The binder covers a surface of the Lrp/AsnC ligand binding domain-containing protein from Nocardioides where a helix lies beside a strand, presenting a mixture of aliphatic, polar and charged side chains.

Target sequence: MTAFLTLEIRQGAGHEAVAEHLATIPEVLEAHTITGAGDMWARVVARSNADLQRVIDQVLADPGIERSTTVIALAAQIDHRVLPLARTAAGLSQS

Starting antibody Fv: VH: EVQLVESGGGLVQPGGSLRLSCAASGFTVSSYDIHWVRQAPGKGLEWVASISPLLSSTSYADSVKGRFTISADTSKNTAYLQMNSLRAEDTAVYYCARDYEPAYQVEDDGGAVPYWGQGTLVTVSS VL: DIQMTQSPSSLSASVGDRVTITCRASQSIYNRLAWYQQKPGKAPKLLIYSASTLQSGVPSRFSGSRSGTDFTLTISSLQPEDFATYYCQQFQSFGLPLTFGQGTKVEIK

This is the structural model for those sequences.
């Protein structure tokens, strides 16, 4: 299962330090500093609801994170992919 | 205003069945986790069952697994606890309760349980 | 499953006393712990959530703290209306099981 985290980072805490923490968690597939609501966004995966709770708790172990908000992906409409883009860049879809 | 009203309690013989209702107002049951918690006379609080309608997920205490079923009916904005094969030790006041935050968005403080009904008494006695 | 061990099971205290109640979780639950007050014939009332955050309308003499898997509810100066039973509860989301501590009855000395 997939979930998306929005993280609020404590003022004075570095985004790099939080990112280093997130990188130690295998279930965190990507993380970005963002505009809009929150300070960082992460995509995480888990095997079950209980596993997701464990992953979120590991994320929140960093004191630089003030709060998190989790949104669960109910269905994958398009999986992460690069091949259509690589074909376009190579001119394979143009004659 | 958030309100939860339990009903369906009463006197039943061992081996019998009851269905408890938790009528909700001020929120949509399909958006929140709903819990049943019971308290036997003179005893502490015991969690019984939970439903997360958005995630299509239910969970049960070991003491009631296979005998009790939690469900929700969105059209009636009501949660239910079907209790089968009742035993004397199921005698308790049964509360329904709701989490702080909607199930579709989980904040790190979202699982606290601030909203409780008044309770309904179930007595299992021959 | 997560087990909550609450202590003491009961205590006697006088008005004005400082009262401390503890809960220990069998594994890490971060700060996902709440404290409830219950008076006879009434539903439980939420006092503290997220280990240390005071619920709206709850007097400031109540406070909560966390040290690892150990959680503490403190009443700084006990009032007559504080004689009740107190429960800790681990909470989770996603339809996961909840667990209450066994309760602590606070009685007048």
């Amino acid at each position: 299962m997939t979930a998306f985290l929005t993280l609020e980072i404590r003022q004075g805490a570095g985004h790099e330090a939080v990112a280093e923490h997130l990188a130690t968690i295998p279930e965190v597939l990507e993380a970005h500093t963002i505009t809009g609501a929150g300070d960082m966004w992460a995509r995480v995966v888990a095997r079950s609801n209980a596993d997701l709770q464990r992953v979120i708790d590991q994320v929140l172990a960093d004191p630089g994170i003030e709060r998190s908000t989790t949104v669960i992906a109910l269905a994958a409409q398009i999986d992460h992919r690069v091949l259509p883009l690589a074909r376009t860049a190579a001119g394979l879809s143009q004659s | 205003e958030v309100q939860l009203v339990e009903s369906g309690g009463g006197l039943v013989q061992p081996g019998g069945s009851l269905r408890l209702s938790c009528a909700a107002s001020g929120f949509t049951v399909s958006s929140y986790d709903i819990h049943w918690v019971r308290q036997a006379p003179g005893k502490g609080l015991e969690w019984v069952a939970s439903i997360s309608p958005l995630l299509s997920s239910t969970s049960y205490a070991d003491s009631v697994k296979g005998r009790f079923t939690i469900s929700a009916d969105t059209s009636k904005n009501t949660a239910y606890l079907q209790m089968n094969s009742l035993r004397a030790e199921d005698t308790a006041v049964y509360y329904c309760a709701r989490d702080y935050e909607p199930a579709y968005q989980v904040e790190d403080d979202g699982g606290a349980v601030p909203y409780w009904g008044q309770g309904t008494l179930v007595t299992v006695s021959s | 499953d997560i087990q909550m061990t609450q202590s003491p099971s009961s205590l006697s205290a006088s008005v004005g006393d400082r009262v401390t109640i503890t809960c220990r979780a069998s594994q890490s639950i971060y700060n996902r712990l709440a404290w409830y007050q219950q008076k006879p014939g009434k539903a439980p009332k939420l006092l503290i959530y997220s280990a240390s955050t005071l619920q709206s309308g709850v007097p400031s003499r109540f406070s909560g703290s966390r040290s690892g898997t150990d959680f503490t509810l403190t009443i700084s100066s006990l009032q007559p209306e504080d004689f009740a039973t107190y429960y800790c509860q681990q909470f989770q989301s996603f339809g996961l099981p909840l667990t209450f501590g066994q309760g602590t009855k606070v009685e007048i000395k």

All structures here are modeled, and every effect on binding is a prediction rather than a measurement. Numbering is sequential along each chain and follows no antibody scheme. Binder residues are marked VH or VL, and unmarked residues belong to the target. Each design is built on and compared with the best so far, called the baseline.

The binder carrying VH Q105S and VL F94L is predicted to underperform the starting baseline. VH Q105 originally rests on the target's T69, while VL F94, in CDR-L3, lies among N49, L52, I56 and I72 and forms a backbone hydrogen bond to N49. Smaller side chains may fill these sites less well, but the variant cannot be placed reliably, and neither swap is isolated.

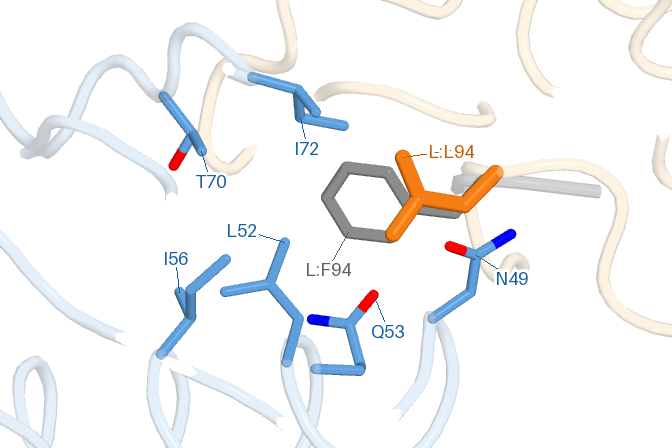
VL F94L near N49, L52, I56 and I72, with the old side chain gray, the new one orange and target residues blue. Throughout, dashed lines are the polar contacts of just the one model drawn; the discussion ignores those that don't recur across predictions.

Should VH Q105Y and VH D108W be made, recognition of the target is expected to stay about the same. Within CDR-H3, the tyrosine keeps the glutamine's contact with T69, and the tryptophan lies against Q53, I56 and L60, whereas the aspartate meets L60 and R67. The extra aromatic surface brings no evident net benefit, so the baseline stands.

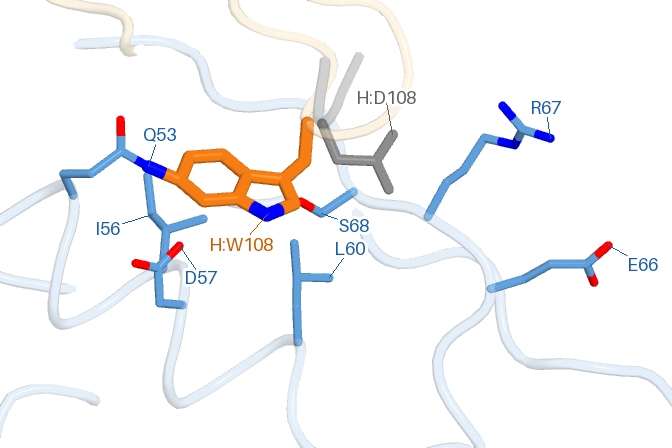
VH D108W with target residues including Q53, I56, L60 and R67.

For VH D109W, the computed verdict is roughly neutral for binding. The aspartate only grazes R67, whereas the tryptophan packs against it, and VL S93 gains a backbone hydrogen bond to Q53. Although aromatic rings often pair well with arginine, these added contacts yield no clear advantage, and the swap is not kept.

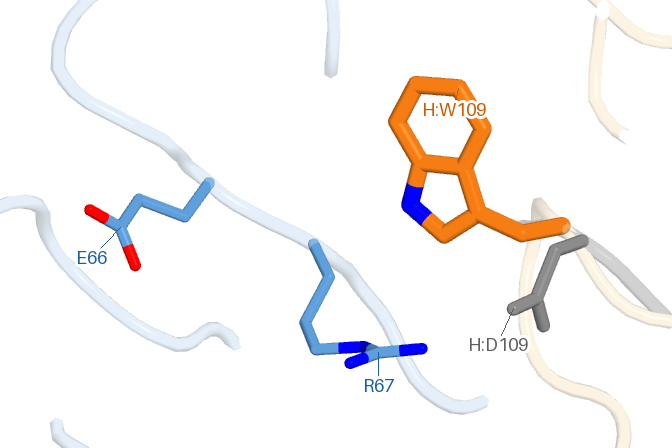
VH D109W beside the target's E66 and R67.

With VL R32Y, the design is predicted to bind less well than the baseline. The CDR-L1 arginine lies against Q53 and forms a salt bridge with D57 on the target helix. Tyrosine cannot supply that positive charge, a plausible cause of the decline, although its own contacts remain uncertain.

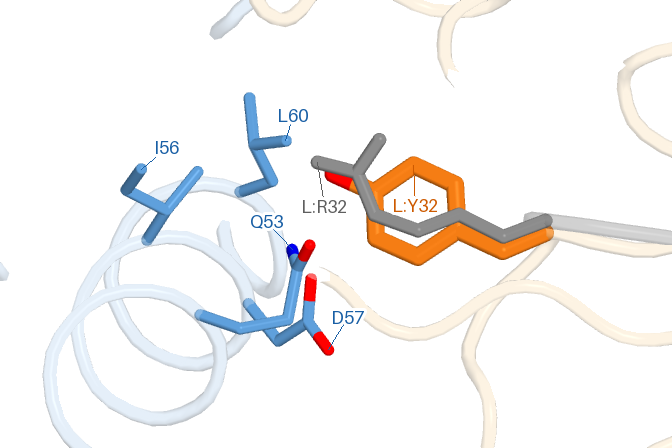
VL R32Y, overlaid on the earlier design's pose, near Q53, I56, D57 and L60.

If VH E107I is introduced, modeled recognition improves. The glutamate contacts T69, while the isoleucine leans on R67. Its neighbor VH D108 also changes partners, leaving R67 to pack against I56 and S68 and hydrogen bond to S68. The benefit may therefore come from how the loop sits along the strand more than from hydrophobicity itself. This design becomes the baseline.

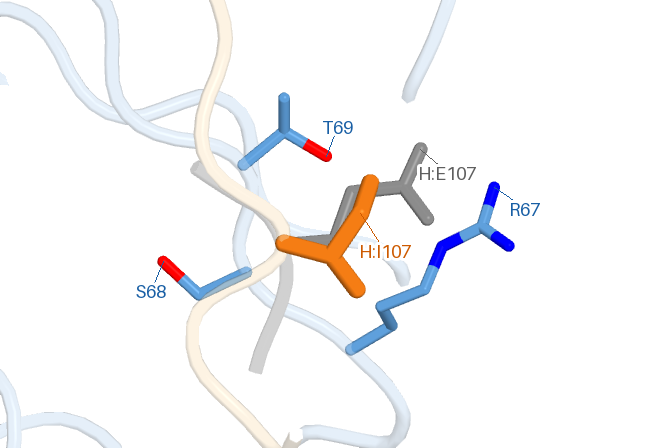
VH E107I alongside target residues R67, S68 and T69.

The pair VL Y30F and VL G95L is computed to stabilize binding. At VL position 30, tyrosine contacts L60, and phenylalanine, which lacks the hydroxyl, contacts both D57 and L60. VL position 95 has no consistent target contact before or after, so any effect there is probably indirect. Elsewhere, VL F94 gains Q53, while packing is lost between VH I107 and R67, VL R32 and Q53, and VL L96 and N49. The credit cannot be divided, and both swaps are carried forward.

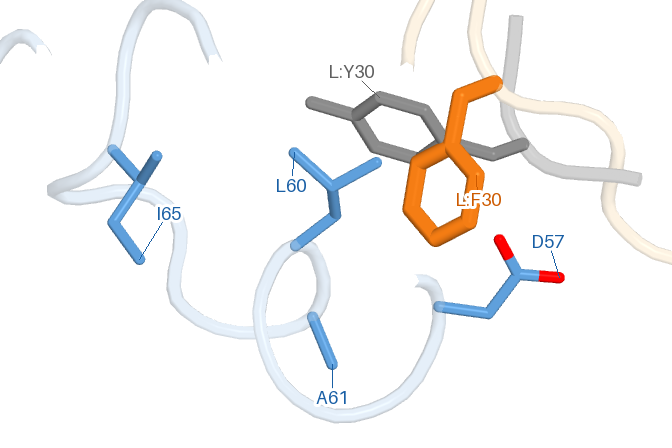
VL Y30F with the target's D57, L60, A61 and I65.

A design bearing VH L55I and VH D109R falls short of the baseline in predicted binding. In CDR-H2, VH L55 packs against I72, but the isoleucine only skims N49 and L74. VH D109, which now contacts L60, gives way to an arginine with no stable target partner, and VH D108 loses T69. Either swap could be responsible, and both are discarded.

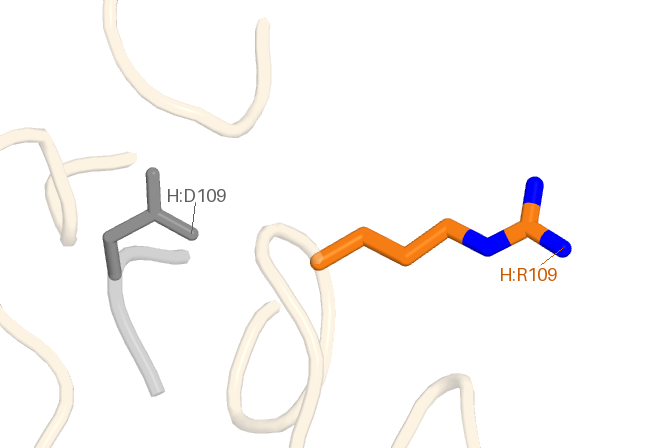
VH D109R, with the old binder overlaid on the new pose and no target residue close enough to draw.

Should VH D108Y be made, recognition is predicted to deteriorate. In this baseline, the aspartate packs against I56, S68 and T69, pairs its backbone with that of S68, and makes further hydrogen bonds to S68 and T70. Tyrosine merely brushes S68 and T69, and VL F30 loses D57. A compact hydrogen bond acceptor appears to suit this part of the strand, so the aspartate stays.

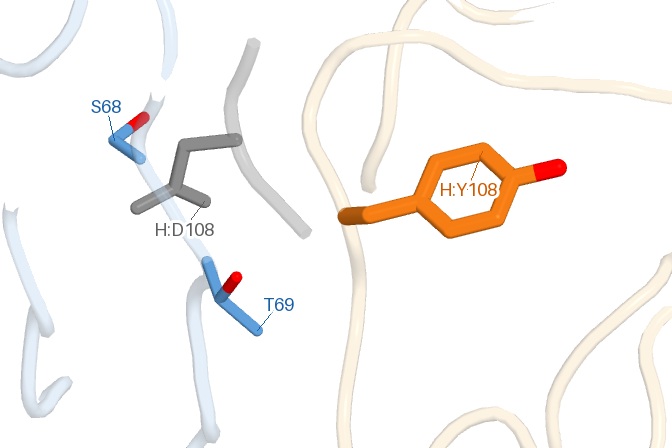
VH D108Y near S68 and T69, with the old binder superposed on the new pose.

For VH S57K with VH D108K, the predicted verdict is strongly destabilizing. VH S57 makes only marginal contact with N49, whereas VH D108 holds the hydrogen bonds to S68 and T70. A lysine in place of that aspartate would lose the acceptor side chain and bring positive charge near R67. This explanation is tentative, since the swaps come together and yield no dependable pose. Neither is kept.

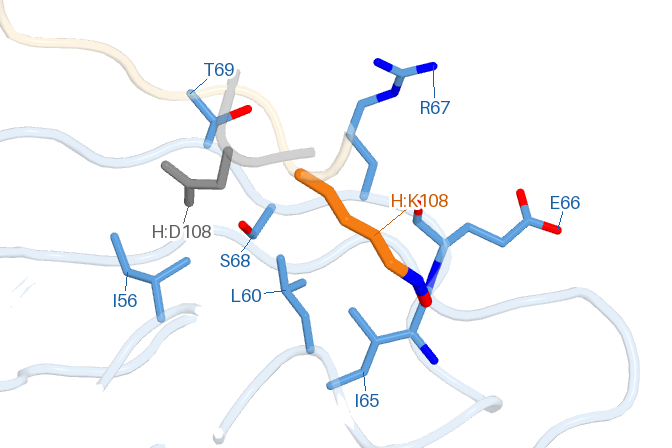
VH D108K among target residues including I56, L60, R67, S68 and T69.

The binder carrying VH L54I and VH Q105H is expected to bind more weakly than the baseline. VH position 54 trades a glancing contact with L74 for one with I72. VH Q105 rests on T69 and V71, but histidine only grazes T69, T70 and V71. VH D108 also loses its backbone hydrogen bond to S68 and its packing on S68 and T69, suggesting that CDR-H3 loosens along the strand. The baseline is unchanged.

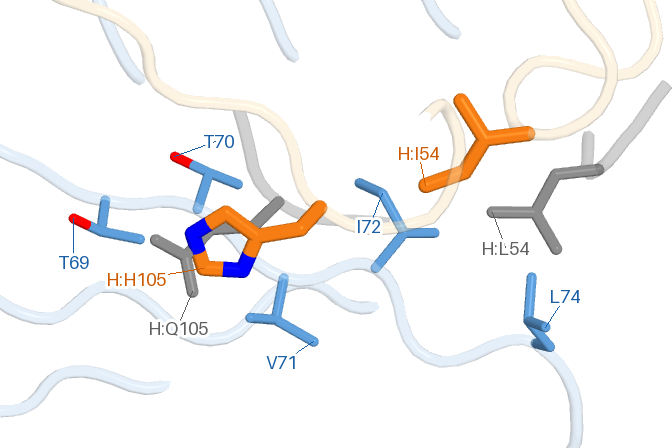
VH Q105H and VH L54I with the target's T69, T70, V71, I72 and L74.

If VH L54H, VL R32K and VL L96K are combined, predicted recognition deteriorates sharply. In the baseline, VH L54 just reaches L74, VL R32 pairs with D57, and VL L96 covers A50 and Q53. Lysine keeps the arginine's charge but not its hydrogen bonding geometry, and in place of the leucine it puts a charge at a packing site. With no reliable model of this complex, the cause remains open, and all three swaps are dropped.

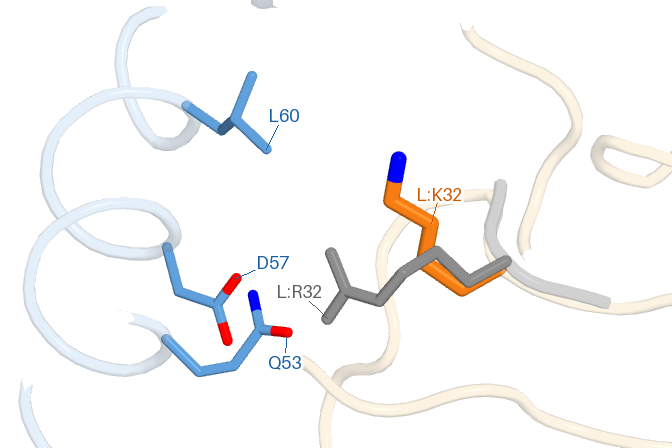
VL R32K, superposed on the earlier design's pose, beside Q53, D57 and L60.

The combination of VH S31T, VH S57D and VH I107D is computed to be strongly stabilizing for binding. VH position 31 has no steady target contact with either residue, and VH position 57 stays in marginal contact with N49. VH I107, by now only brushing S68 and T69, becomes an aspartate that forms a salt bridge with R67. VL L96 also regains N49, while VL F94 loses Q53.

The salt bridge is the likeliest contributor, though no design isolates it. Charge alone seems insufficient, because the starting glutamate makes no such bridge, and the shorter aspartate may position its carboxylate better. All three swaps enter the baseline.

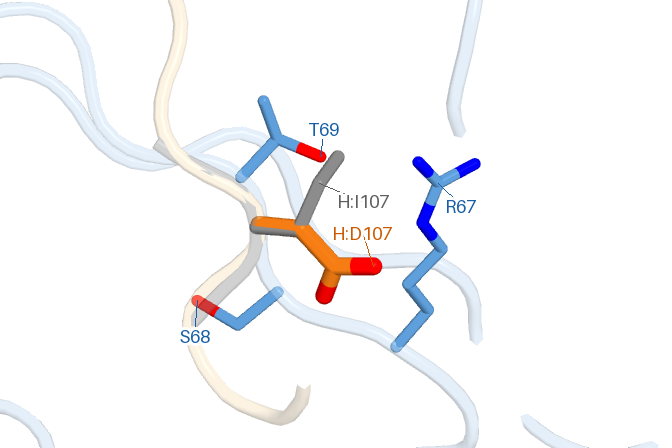
VH I107D next to the target's R67, S68 and T69.

With VH L55H, the design is predicted to underperform the baseline by a wide margin. Leucine packs against I72, whereas histidine scarcely reaches it, and a new backbone hydrogen bond from VL S93 to Q53 does not compensate. This single swap suggests that the aliphatic contact matters and that a polar ring is a poor substitute. The leucine is retained.

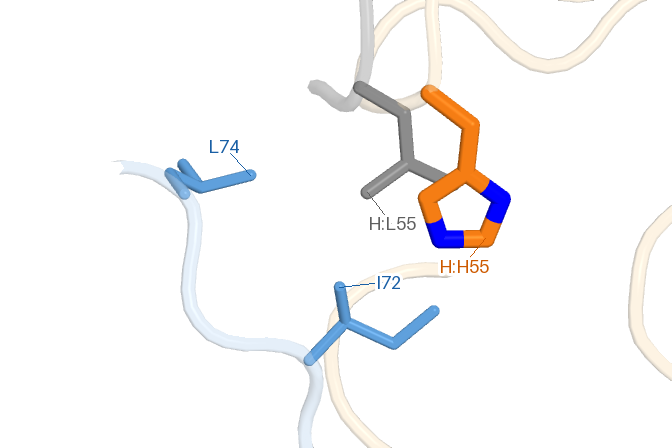
VH L55H beside target residues I72 and L74.

Should VH L55F and VL R32N be made, recognition is expected to decline steeply. The first swap replaces the leucine on I72 with a bulkier ring, and the second removes the charge that pairs with the target's D57. Either could account for the result, but the variant's placement is too uncertain to assign new contacts. The baseline stands.

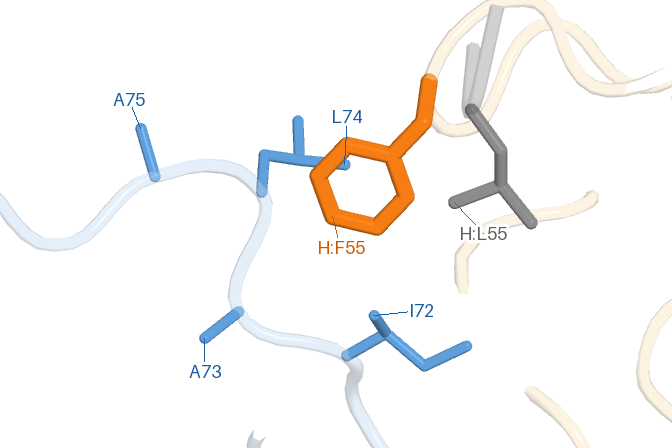
VH L55F, laid over the earlier design's pose, near I72, A73, L74 and A75.

For VL F30I with VL S93G, the modeled effect on binding is strongly destabilizing. VL F30 spreads across D57, L60 and A61, while VL S93 only lightly meets Q53. Isoleucine may cover the helix less well than a flat ring, and glycine may make CDR-L3 more flexible. No trustworthy pose is available to test either idea, and the pair is set aside.

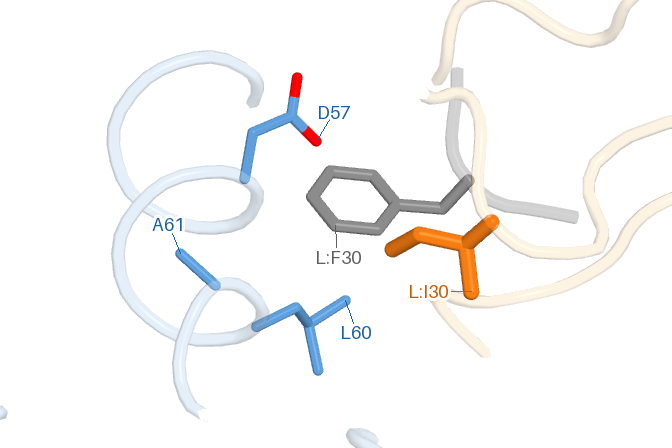
VL F30I with the target's D57, L60 and A61.

The binder bearing VH Y104D and VH D107F falls far below the baseline in predicted binding. VH position 104 loses its faint contacts with T70 and V71. At VH position 107, phenylalanine gives up the salt bridge to R67 and only skims S68 and T69. The result is consistent with an important role for that bridge, although the other swap may contribute. Neither is carried forward.

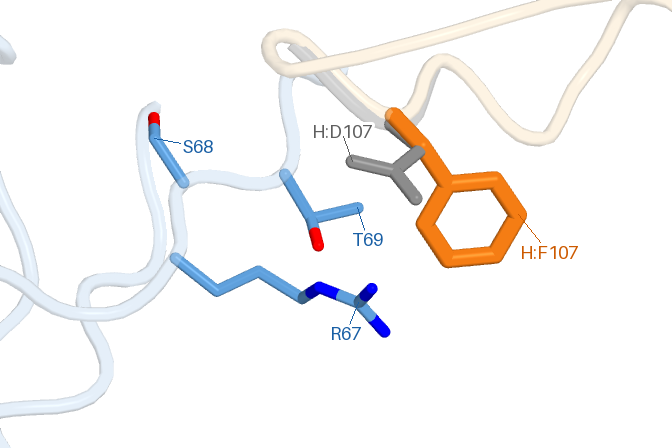
VH D107F near target residues R67, S68 and T69.

If VH D109W and VL F94N are introduced, computed recognition worsens greatly. VH D109 lies at the fringe of L60 and S68, whereas VL F94 spans helix and strand through N49, L52, I56, T70 and I72. The new contacts cannot be modeled with confidence. Because VH D109W alone is about neutral on an earlier baseline, replacing the phenyl ring with a small polar amide is the more likely cause. Both swaps are rejected.

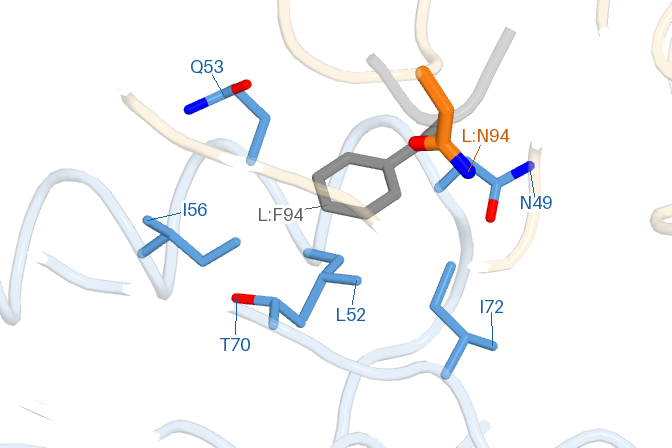
VL F94N among the target's N49, L52, Q53, I56, T70 and I72.

The best design overall carries VH S31T, VH S57D, VH E107D (by way of isoleucine), VL Y30F and VL G95L. It is predicted to bind far better than the starting Fv, and its interface is modeled with moderate confidence.

Final sequence: VH: EVQLVESGGGLVQPGGSLRLSCAASGFTVSTYDIHWVRQAPGKGLEWVASISPLLSDTSYADSVKGRFTISADTSKNTAYLQMNSLRAEDTAVYYCARDYEPAYQVDDDGGAVPYWGQGTLVTVSS VL: DIQMTQSPSSLSASVGDRVTITCRASQSIFNRLAWYQQKPGKAPKLLIYSASTLQSGVPSRFSGSRSGTDFTLTISSLQPEDFATYYCQQFQSFLLPLTFGQGTKVEIK

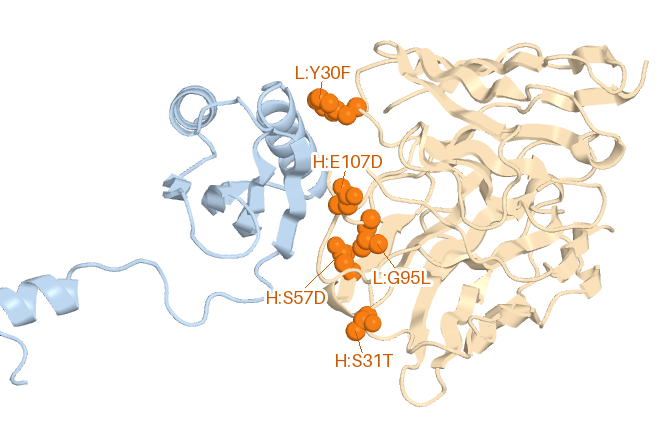
The whole final complex, with the target pale blue, the binder pale orange and side chains that differ from the start as orange spheres.

Along the target strand, the predictions favor a CDR-H3 with short acidic side chains: VH D107 to pair with R67, and VH D108 to hydrogen bond with S68 and T70. Beside them, VH V106 pairs its backbone with T70 and VH Q105 rests on T69, while VH L55 supplies an aliphatic contact with I72. On the helix, they favor an arginine at VL position 32 opposite D57, flanked by nonpolar packing: VL F30 over L60 and A61, VL L96 over N49, A50 and Q53, and VL F94 reaching from L52 and I56 to the strand.

The predictions argue against tyrosine at VL position 32, histidine at VH position 55, and a bulky replacement for VH D108 once its hydrogen bonds are in place. Less directly, because the evidence comes from combined swaps, they disfavor positive charge at VH position 108 and removal of the rings at VL positions 30 and 94. Adding large aromatics to CDR-H3 brings no predicted gain in any design tested.